User: The target is holo-[acyl-carrier-protein] synthase from Desulfovibrionales.

Target sequence: MIIGIGTDVVEMDRIASSIRRFGNRFLEKVLTRQERDHLPNHPTAYVAGRFAAKEACVKALGTGFSQGIWFQHIDVVSLDSGQPTIVLHGPALARSTSLDVHGIHISITHGRDIASAMVILEGK

Starting nanobody, numbered sequentially: QVQLQESGGGLVQAGGSLRLSCAASGGTFDLFVMGWFRQAPGKEREFVAASIRSAGVTYYADSVRGRFTISRDNAKNTVYLEMNSLKPEDTAVYYCAAGKPNSLLIYLSKFYGFWGQGTQVTVSS

Predicted structure:
């Protein structure tokens, strides 16, 4: 059973501008410590994809970034295959538990100028 | 079917160290999440640590962060839990667990599909 669905689209130029203007302050806001540890030399697509994924995730949870849920509560983890996964922490985990979530599915894609993500929350 | 077997438990004095091992067999060691849970008498099973199939991706319960280290050896199909600075409140049966596909709620025991039989860790004061 699908409990929630979320999607988001973000422009690469917006992310590149935020990195240029704010540097580490922006990266520390949007990315977890683990995600920053895997930051590539050309970070814009990586950051844009994770930004879109976290926005999609909180839309699927039905909260947005509210009720104590922030970027730091959502880890986007790439498997060896390159497939993305999500691990939830803190208030985001608590919200998913209250919704009785049994599975989280994610896809991230990049075009020339955009990143997009979709998150599906699966119940029983 | 994947089978998990823990070893390395025992009795140790507070401040001491133990290394738990969990050997996986009967399938491939490509499971997405491997983790450790523990259960003290009269308490619910609680999350200790997890390793996701991605180099360097690990998570810890707050009560053990900085003292415990989880690691994997894919060549030996084995996951380890190095436990340092042990305290009496760490006394429990420790269980190795493996996550189902698409089950990334790593902190919740109900989302793990494969479990070992457990190994006793006792920390004396």
């Amino acid at each position: 059973m699908i409990i929630g669905i979320g999607t988001d689209v973000v422009e690469m130029d917006r992310i590149a501008s935020s990195i240029r203007r704010f540097g580490n302050r922006f990266l520390e806001k949007v990315l977890t410590r683990q995600e920053r540890d895997h930051l590539p030399n050309h970070p814009t697509a990586y950051v844009a994809g994770r930004f879109a994924a976290k926005e999609a995730c909180v839309k699927a949870l039905g909260t947005g970034f509210s009720q104590g849920i922030w970027f730091q509560h959502i880890d986007v983890v790439s498997l060896d295959s390159g497939q993305p996964t999500i691990v939830l922490h803190g208030p985001a985990l608590a919200r998913s538990t209250s919704l009785d979530v049994h599975g989280i599915h994610i896809s991230i894609t990049h075009g020339r100028d955009i990143a997009s993500a979709m998150v599906i929350l699966e119940g029983k | 079917q994947v089978q998990l077997q823990e070893s390395g438990g025992g009795l140790v004095q507070a401040g001491g160290s133990l290394r738990l091992s969990c050997a996986a067999s009967g399938g491939t060691f490509d499971l997405f999440v491997m983790g450790w849970f523990r259960q003290a008498p009269g308490k619910e099973r609680e999350f200790v640590a997890a390793s996701i199939r991605s180099a360097g991706v690990t998570y810890y319960a707050d009560s053990v962060r900085g003292r415990f280290t989880i690691s994997r050896d894919n060549a030996k199909n084995t996951v380890y839990l190095e436990m340092n600075s042990l305290k009496p409140e760490d006394t429990a049966v420790y269980y190795c667990a493996a996550g189902k596909p698409n089950s990334l709620l790593i902190y919740l025991s109900k989302f793990y599909g494969f479990w070992g039989q457990g190994t006793q860790v006792t920390v004396s004061s």

Expert: All structures and outcomes here are computed rather than measured, and each effect comes from comparing predicted interfaces.

User: Is the nanobody mutant p.Leu104Gly worth synthesizing for tighter binding?

Expert: Likely so, as predicted binding improves. In CDR3, Leu104 rests against target Thr85, whereas glycine forms backbone hydrogen bonds with target Ile86 and Leu88. Removing the side chain probably lets the loop pair with that strand. This mutant becomes the running best.

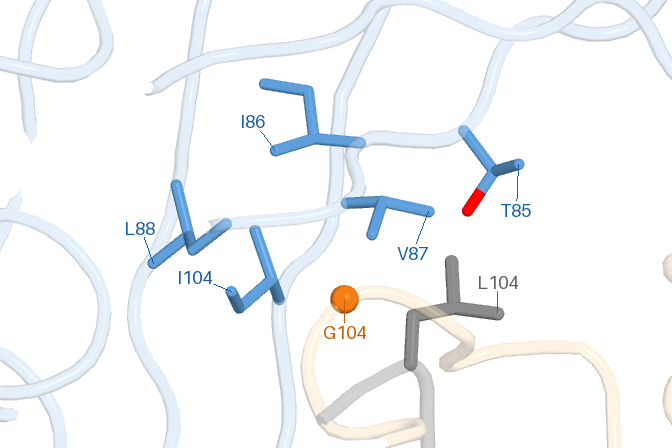
The p.Leu104Gly site near target Thr85, Ile86 and Leu88, with the old side chain gray, the new orange and the target blue. These views use one predicted model apiece and draw its polar contacts as dashes; only those that persist from model to model count as bonds in the text.

User: Relative to the running best, is p.Val57Ser tighter or looser?

Expert: Looser, in the prediction. Val57 in CDR2 lies against target Gln34 and Val77. Serine hydrogen-bonds to Gln34, which also gains contacts with binder Thr58 and Tyr59, but these apparently do not repay the lost nonpolar packing. Valine stays.

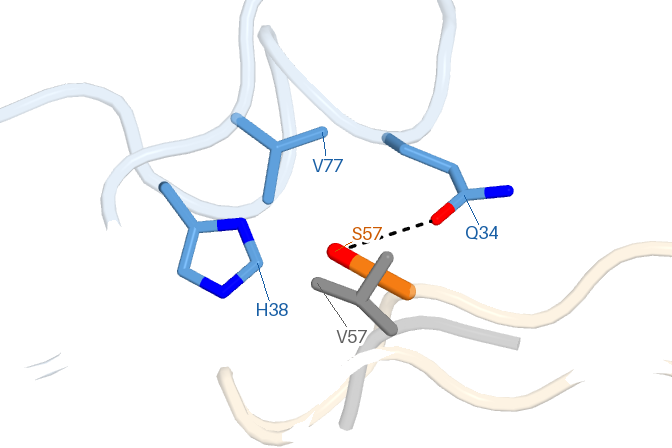
The p.Val57Ser site with target Gln34, His38 and Val77.

User: Does p.Asp30Ser/p.Arg53Asn/p.Val57Ser represent an improvement?

Expert: No, predicted binding is about the same, so it is not kept. Asn53 in CDR2 trades arginine's salt bridge with target Asp80 for a hydrogen bond to the target's Ser78 backbone and packing on Leu79. Binder Ser54 switches from Ser78 to Asp80, while Ser30 and Ser57 only graze the target. Gains and losses may cancel.

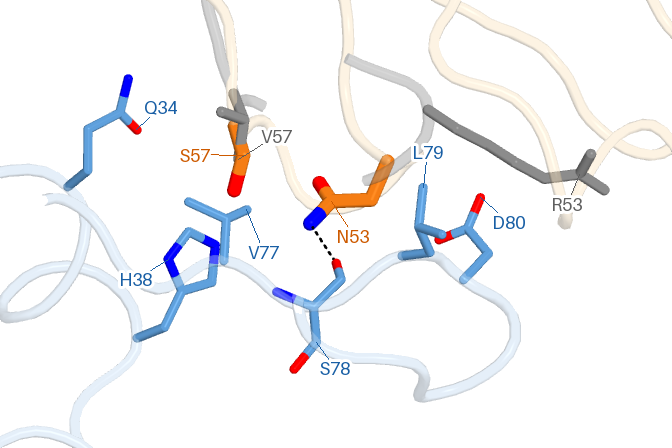
The p.Arg53Asn/p.Val57Ser changes with target Val77, Ser78, Leu79 and Asp80.

User: Might p.Val57Asp/p.Tyr59Arg/p.Tyr107Trp bind more poorly?

Expert: Yes, much poorer binding is expected. Tyr59 in CDR2 hydrogen-bonds to target Asp75 and covers Val87 and His89; arginine offers only a salt bridge to Asp75. Asp57 puts a charge against nonpolar target Val77. Trp107 in CDR3 still packs, but its hydrogen bond goes to the target's Leu88 backbone instead of His89. Any of these could contribute.

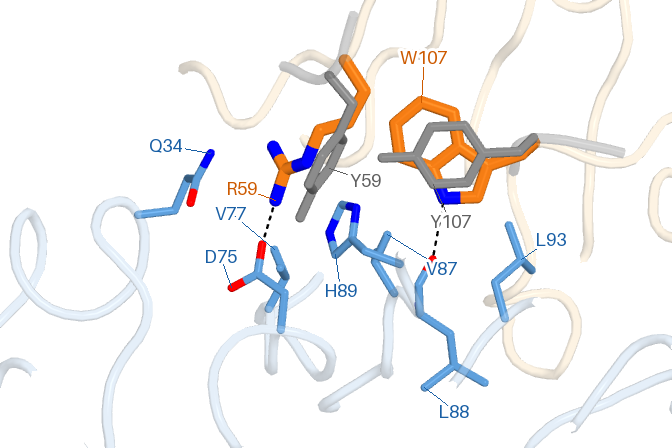
The p.Tyr59Arg/p.Tyr107Trp changes with target Asp75, Val87, Leu88 and His89.

User: What is the impact of p.Ile52Arg/p.Ala55Ser/p.Tyr59Ser/p.Ser103Leu?

Expert: Predicted binding strength falls sharply. The mutant cannot be placed reliably on the target, so no new contacts explain it. Losing the Tyr59 ring and putting a charge at binder position 52, near target Val77, Leu79 and Val87, are plausible causes.

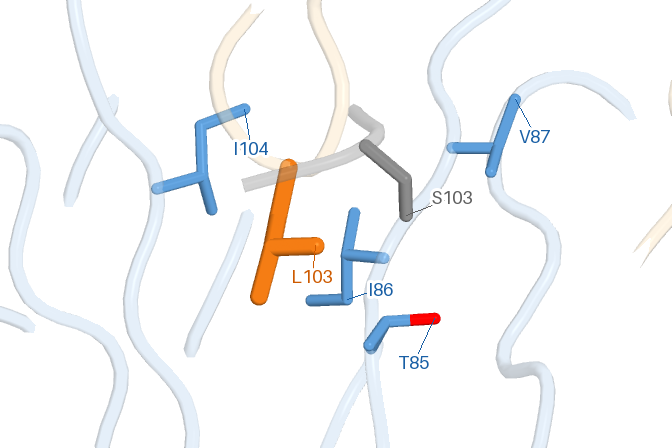
The p.Ser103Leu site with target Thr85, Ile86 and Val87.

User: Is p.Arg53Asn/p.Val57Ser/p.Leu108Phe a gain or a loss?

Expert: A predicted gain, and the new running best. Leu108 in CDR3 only brushes target Thr97, whereas the larger phenylalanine packs against Leu93 on that helix. Binder Asn53 and Ser54 rearrange as before, and Asp30 reaches target Asp80 and Ser81. The earlier mutant with Asn53 and Ser57 was neutral, which points toward Phe108, but it also carried Ser30, so the credit is uncertain.

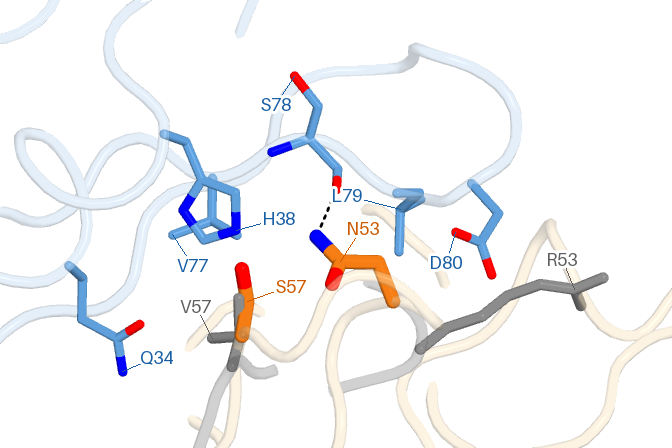
The p.Arg53Asn/p.Val57Ser changes with target Gln34, Val77, Ser78 and Leu79.

User: Is p.Asp30Ser/p.Leu31Asp/p.Thr58Ala worth synthesizing?

Expert: Probably not; predicted binding looks unchanged. In CDR1, Ser30 still touches target Asp80 but loses Ser81, and Asp31 is as peripheral as the leucine was. Ala58 keeps the hydrogen bond to target Gln34, which needs only the binder's backbone.

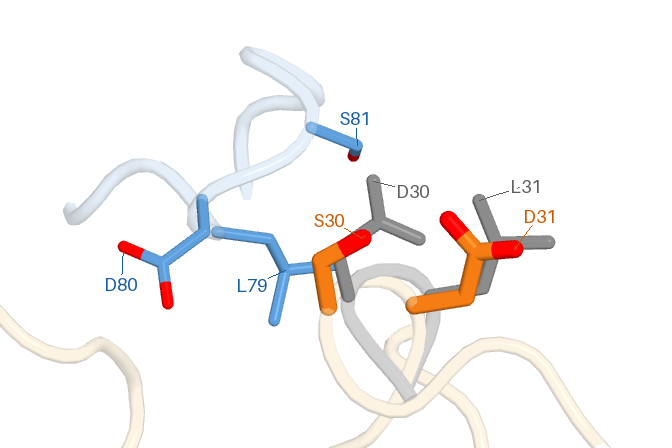
The p.Asp30Ser/p.Leu31Asp changes with target Leu79, Asp80 and Ser81.

User: Is p.Lys100Arg tighter or looser?

Expert: Neither; predicted affinity matches the running best. The change preserves the positive charge at a CDR3 position where neither residue makes lasting contact with the target.

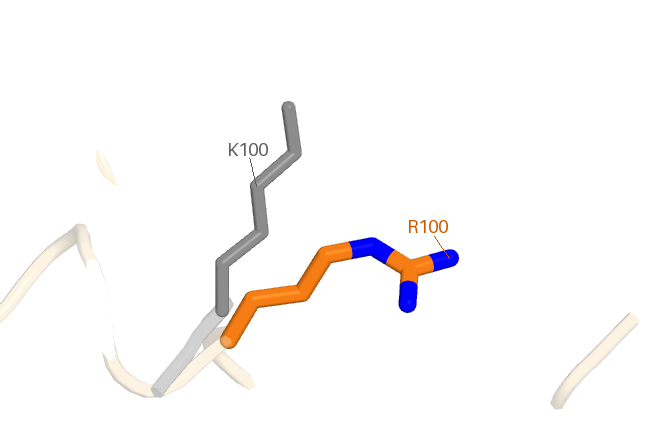
The p.Lys100Arg site, with no target residue close enough to draw.

User: Does p.Leu31Asp/p.Val33Pro/p.Thr58Ala/p.Ser103Thr improve binding?

Expert: Yes, an improvement is predicted, and all four changes carry forward. Asp31 now packs against target Leu79 and Ser81, hydrogen-bonding to Ser81 and the Asp80 and Ser81 backbones. Binder Asp30 and Arg72 give up their hold on that loop. Pro33 makes no stable contact, Thr103 only skims the target, and Ala58 keeps its backbone bond. Since Asp31 did not engage earlier, proline may help position CDR1, though no mutant isolates this.

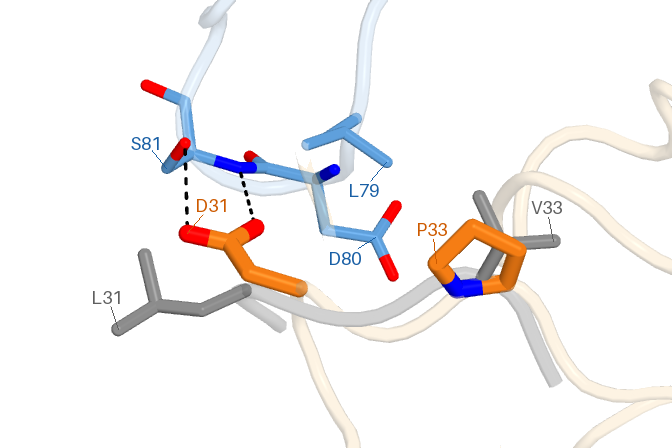
The p.Leu31Asp/p.Val33Pro changes with target Leu79, Asp80 and Ser81.

User: Might p.Asn102Val/p.Gly104Asp/p.Tyr107Ile weaken binding?

Expert: Yes, a large loss is expected, and no credible binding arrangement emerges. All three replace CDR3 contacts: Asn102 bonds to target Gln83 and Ile104, Gly104 pairs with target Ile86, and Tyr107 covers target Val87, His89 and Leu93. Aspartate may crowd the backbone pairing, but the effects cannot be separated.

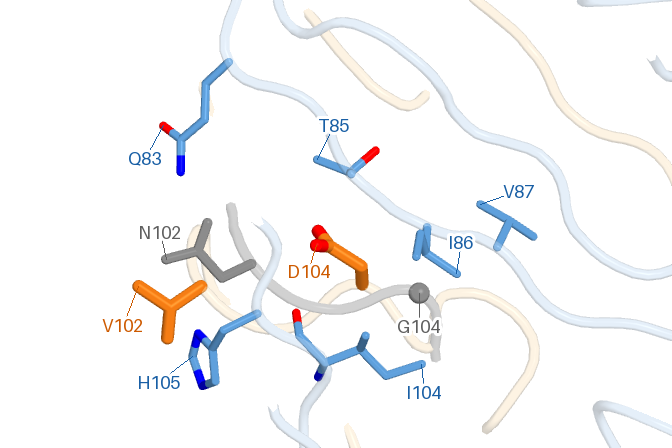
The p.Asn102Val/p.Gly104Asp changes with target Gln83, Ile86 and Ile104.

User: How does p.Ile52Leu/p.Tyr59Arg/p.Asn102Val/p.Phe111Leu affect binding strength?

Expert: The modelled strength drops steeply. Binder Val102 loses asparagine's hydrogen bonds and its packing on target His105. Arg59 bonds to target Asp75 and His89 but no longer covers Gln34 or Val87. Leu52 and Leu111 retain contact with target Val77 and His102 respectively, making them less likely causes.

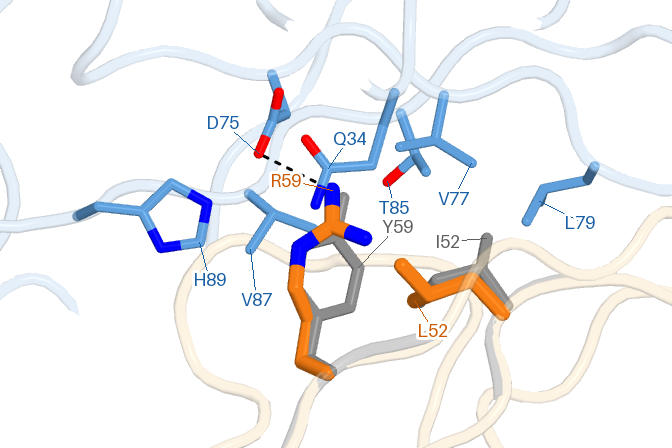
The p.Ile52Leu/p.Tyr59Arg changes with target Asp75, Val77, Val87 and His89.

User: Is p.Asp31Ile/p.Ser54Leu/p.Tyr59Lys a gain or a loss?

Expert: A large predicted loss. Binder Ile31 cannot make aspartate's hydrogen bonds to the target loop, and Leu54 loses serine's side-chain bond to target Asp80. Lys59 forms a salt bridge with target Asp75 but leaves Gln34 and His89. Again, charge pairing seems a poor substitute for the ring.

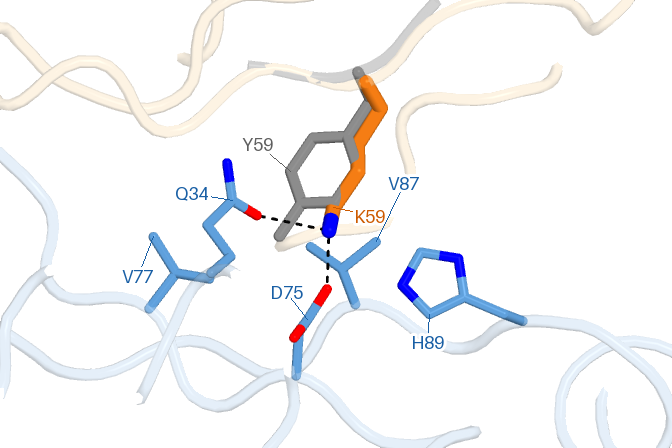
The p.Tyr59Lys site with target Gln34, Asp75, Val87 and His89.

User: Is p.Asp30Ser alone worth making?

Expert: Probably not; computed binding stays about level. Binder Asp30 now hardly reaches target Asp80. Serine gains a backbone hydrogen bond there, while neighboring Asp31 loses its packing on target Leu79 and its bonds to the loop's backbone, perhaps an even trade.

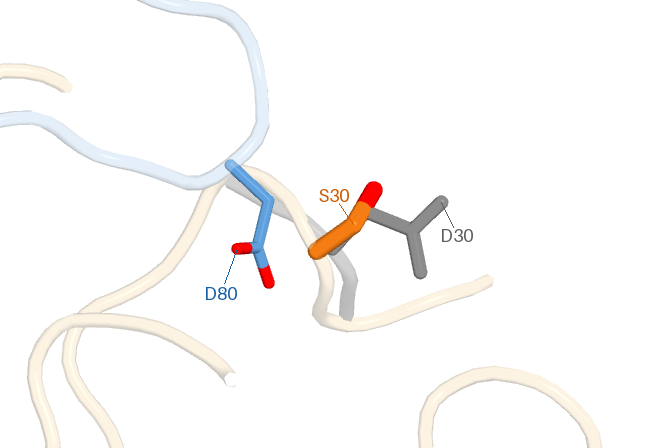
The p.Asp30Ser site with target Asp80.

User: Is p.Asp31Trp/p.Ser54Ile/p.Lys110Ser/p.Phe111Leu tighter or looser?

Expert: Looser, as modelled. Binder Trp31 lies against target Ser81 and Gln83 without aspartate's hydrogen bonds, Ile54 loses the side-chain bond to target Asp80, and binder Asp30 approaches that like charge. Position 110 stays out of contact and Leu111 still meets target His102, so poorer matching to the polar loop is the likelier cause.

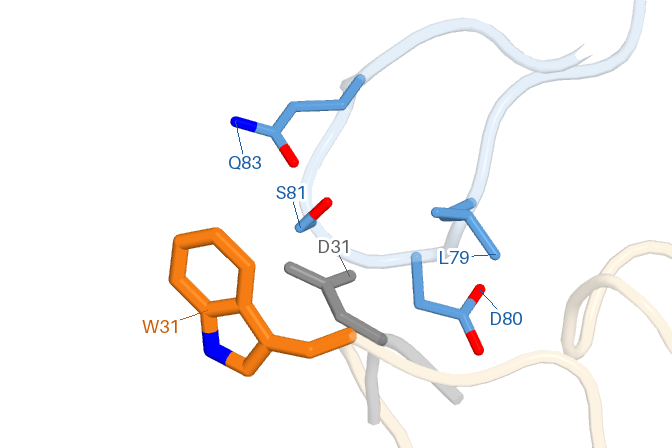
The p.Asp31Trp site with target Leu79, Asp80, Ser81 and Gln83.

User: Is p.Ala55Gly an improvement?

Expert: No, predicted binding is neither better nor worse. This CDR2 residue hydrogen-bonds to target His38 through its backbone, which glycine does too, so the methyl group seems dispensable.

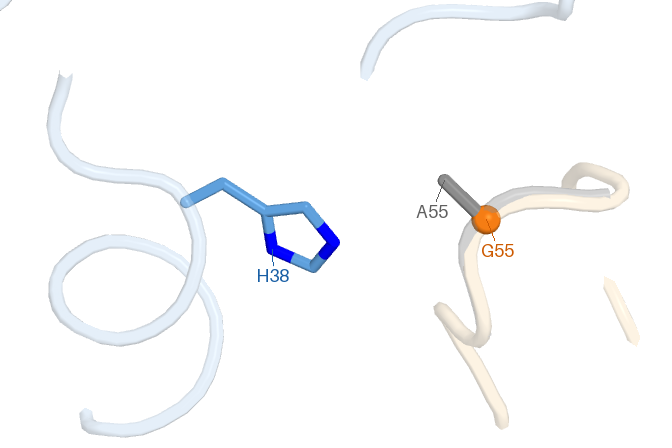
The p.Ala55Gly site with target His38.

User: Might p.Ser57Gly/p.Tyr59Gln/p.Phe111Ala bind more poorly?

Expert: Yes, far poorer binding is expected. Binder Gln59 bonds to target Gln34 and touches Val87 but loses Asp75 and His89. Ala111 appears too short to reach target His102, and Gly57 remains peripheral. Binder residues 55 and 58 also lose their backbone bonds to target His38 and Gln34.

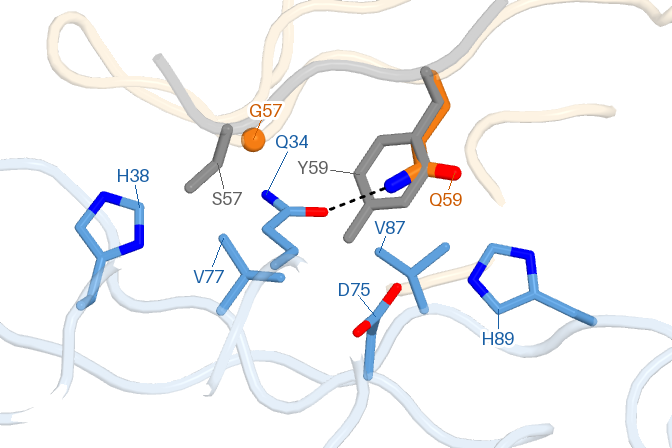
The p.Ser57Gly/p.Tyr59Gln changes with target Gln34, Asp75, Val87 and His89.

User: What is the impact of p.Ile106Glu?

Expert: Predicted binding strength decreases. Ile106 in CDR3 packs against target Val87, whereas glutamate only grazes it, probably because a charge suits that nonpolar surface poorly. Binder Asp31 also loses contacts, but the same losses accompanied the neutral p.Asp30Ser.

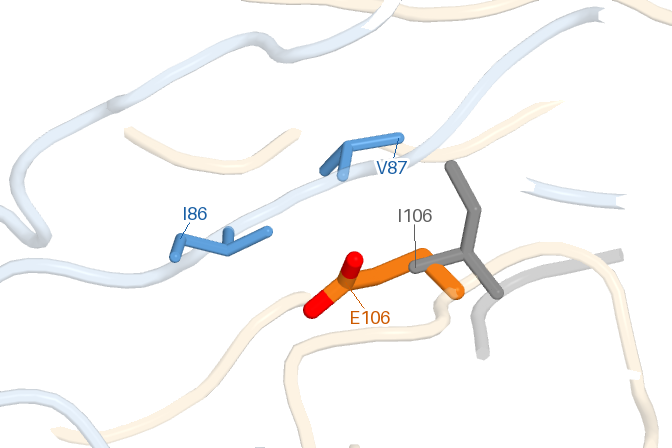
The p.Ile106Glu site with target Ile86 and Val87.

User: Which design is best overall, and what does this target want?

Expert: The best carries p.Leu31Asp/p.Val33Pro/p.Arg53Asn/p.Val57Ser/p.Thr58Ala/p.Ser103Thr/p.Leu104Gly/p.Leu108Phe. Its interface is confidently modelled, and its predicted binding is far better than the starting nanobody's.

Final sequence: QVQLQESGGGLVQAGGSLRLSCAASGGTFDDFPMGWFRQAPGKEREFVAASINSAGSAYYADSVRGRFTISRDNAKNTVYLEMNSLKPEDTAVYYCAAGKPNTGLIYFSKFYGFWGQGTQVTVSS

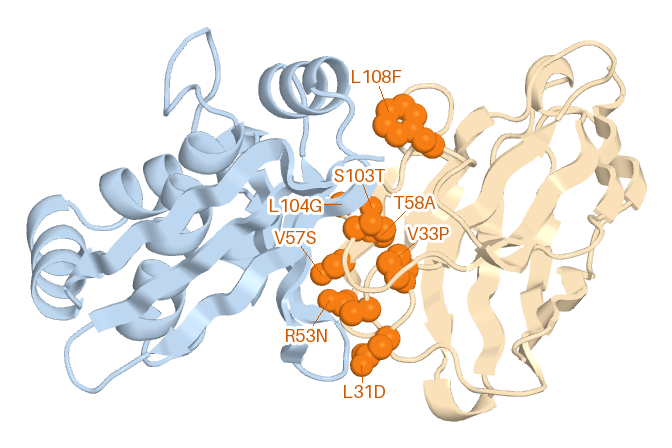
The final complex, with the target pale blue, the binder pale orange and side chains that differ from the start as orange spheres.

The predictions favor close backbone pairing in CDR3, with glycine at binder position 104 against target Ile86 and asparagine at 102 reaching target Gln83 and Ile104. Around it they favor nonpolar and aromatic side chains: Ile106 and Tyr107 on target Val87, Tyr107 and Phe108 on target Leu93, and a bulky residue at 111 on target His102.

In CDR2 they favor Tyr59, which both covers target Val87 and His89 and bonds to Asp75. Every mutant replacing it fares much worse, although each carries other changes. The target stretch from Ser78 to Ser81 appears to prefer compact hydrogen-bonding partners, namely binder Asp31, Asn53 and Ser54. Binder positions 30, 55 and 100 tolerate the modest changes tried.

The predictions argue against putting charge on the nonpolar surface around target Val77 and Val87, bringing bulky hydrophobic residues to the Asp80 loop, or trading aromatic packing for a salt bridge.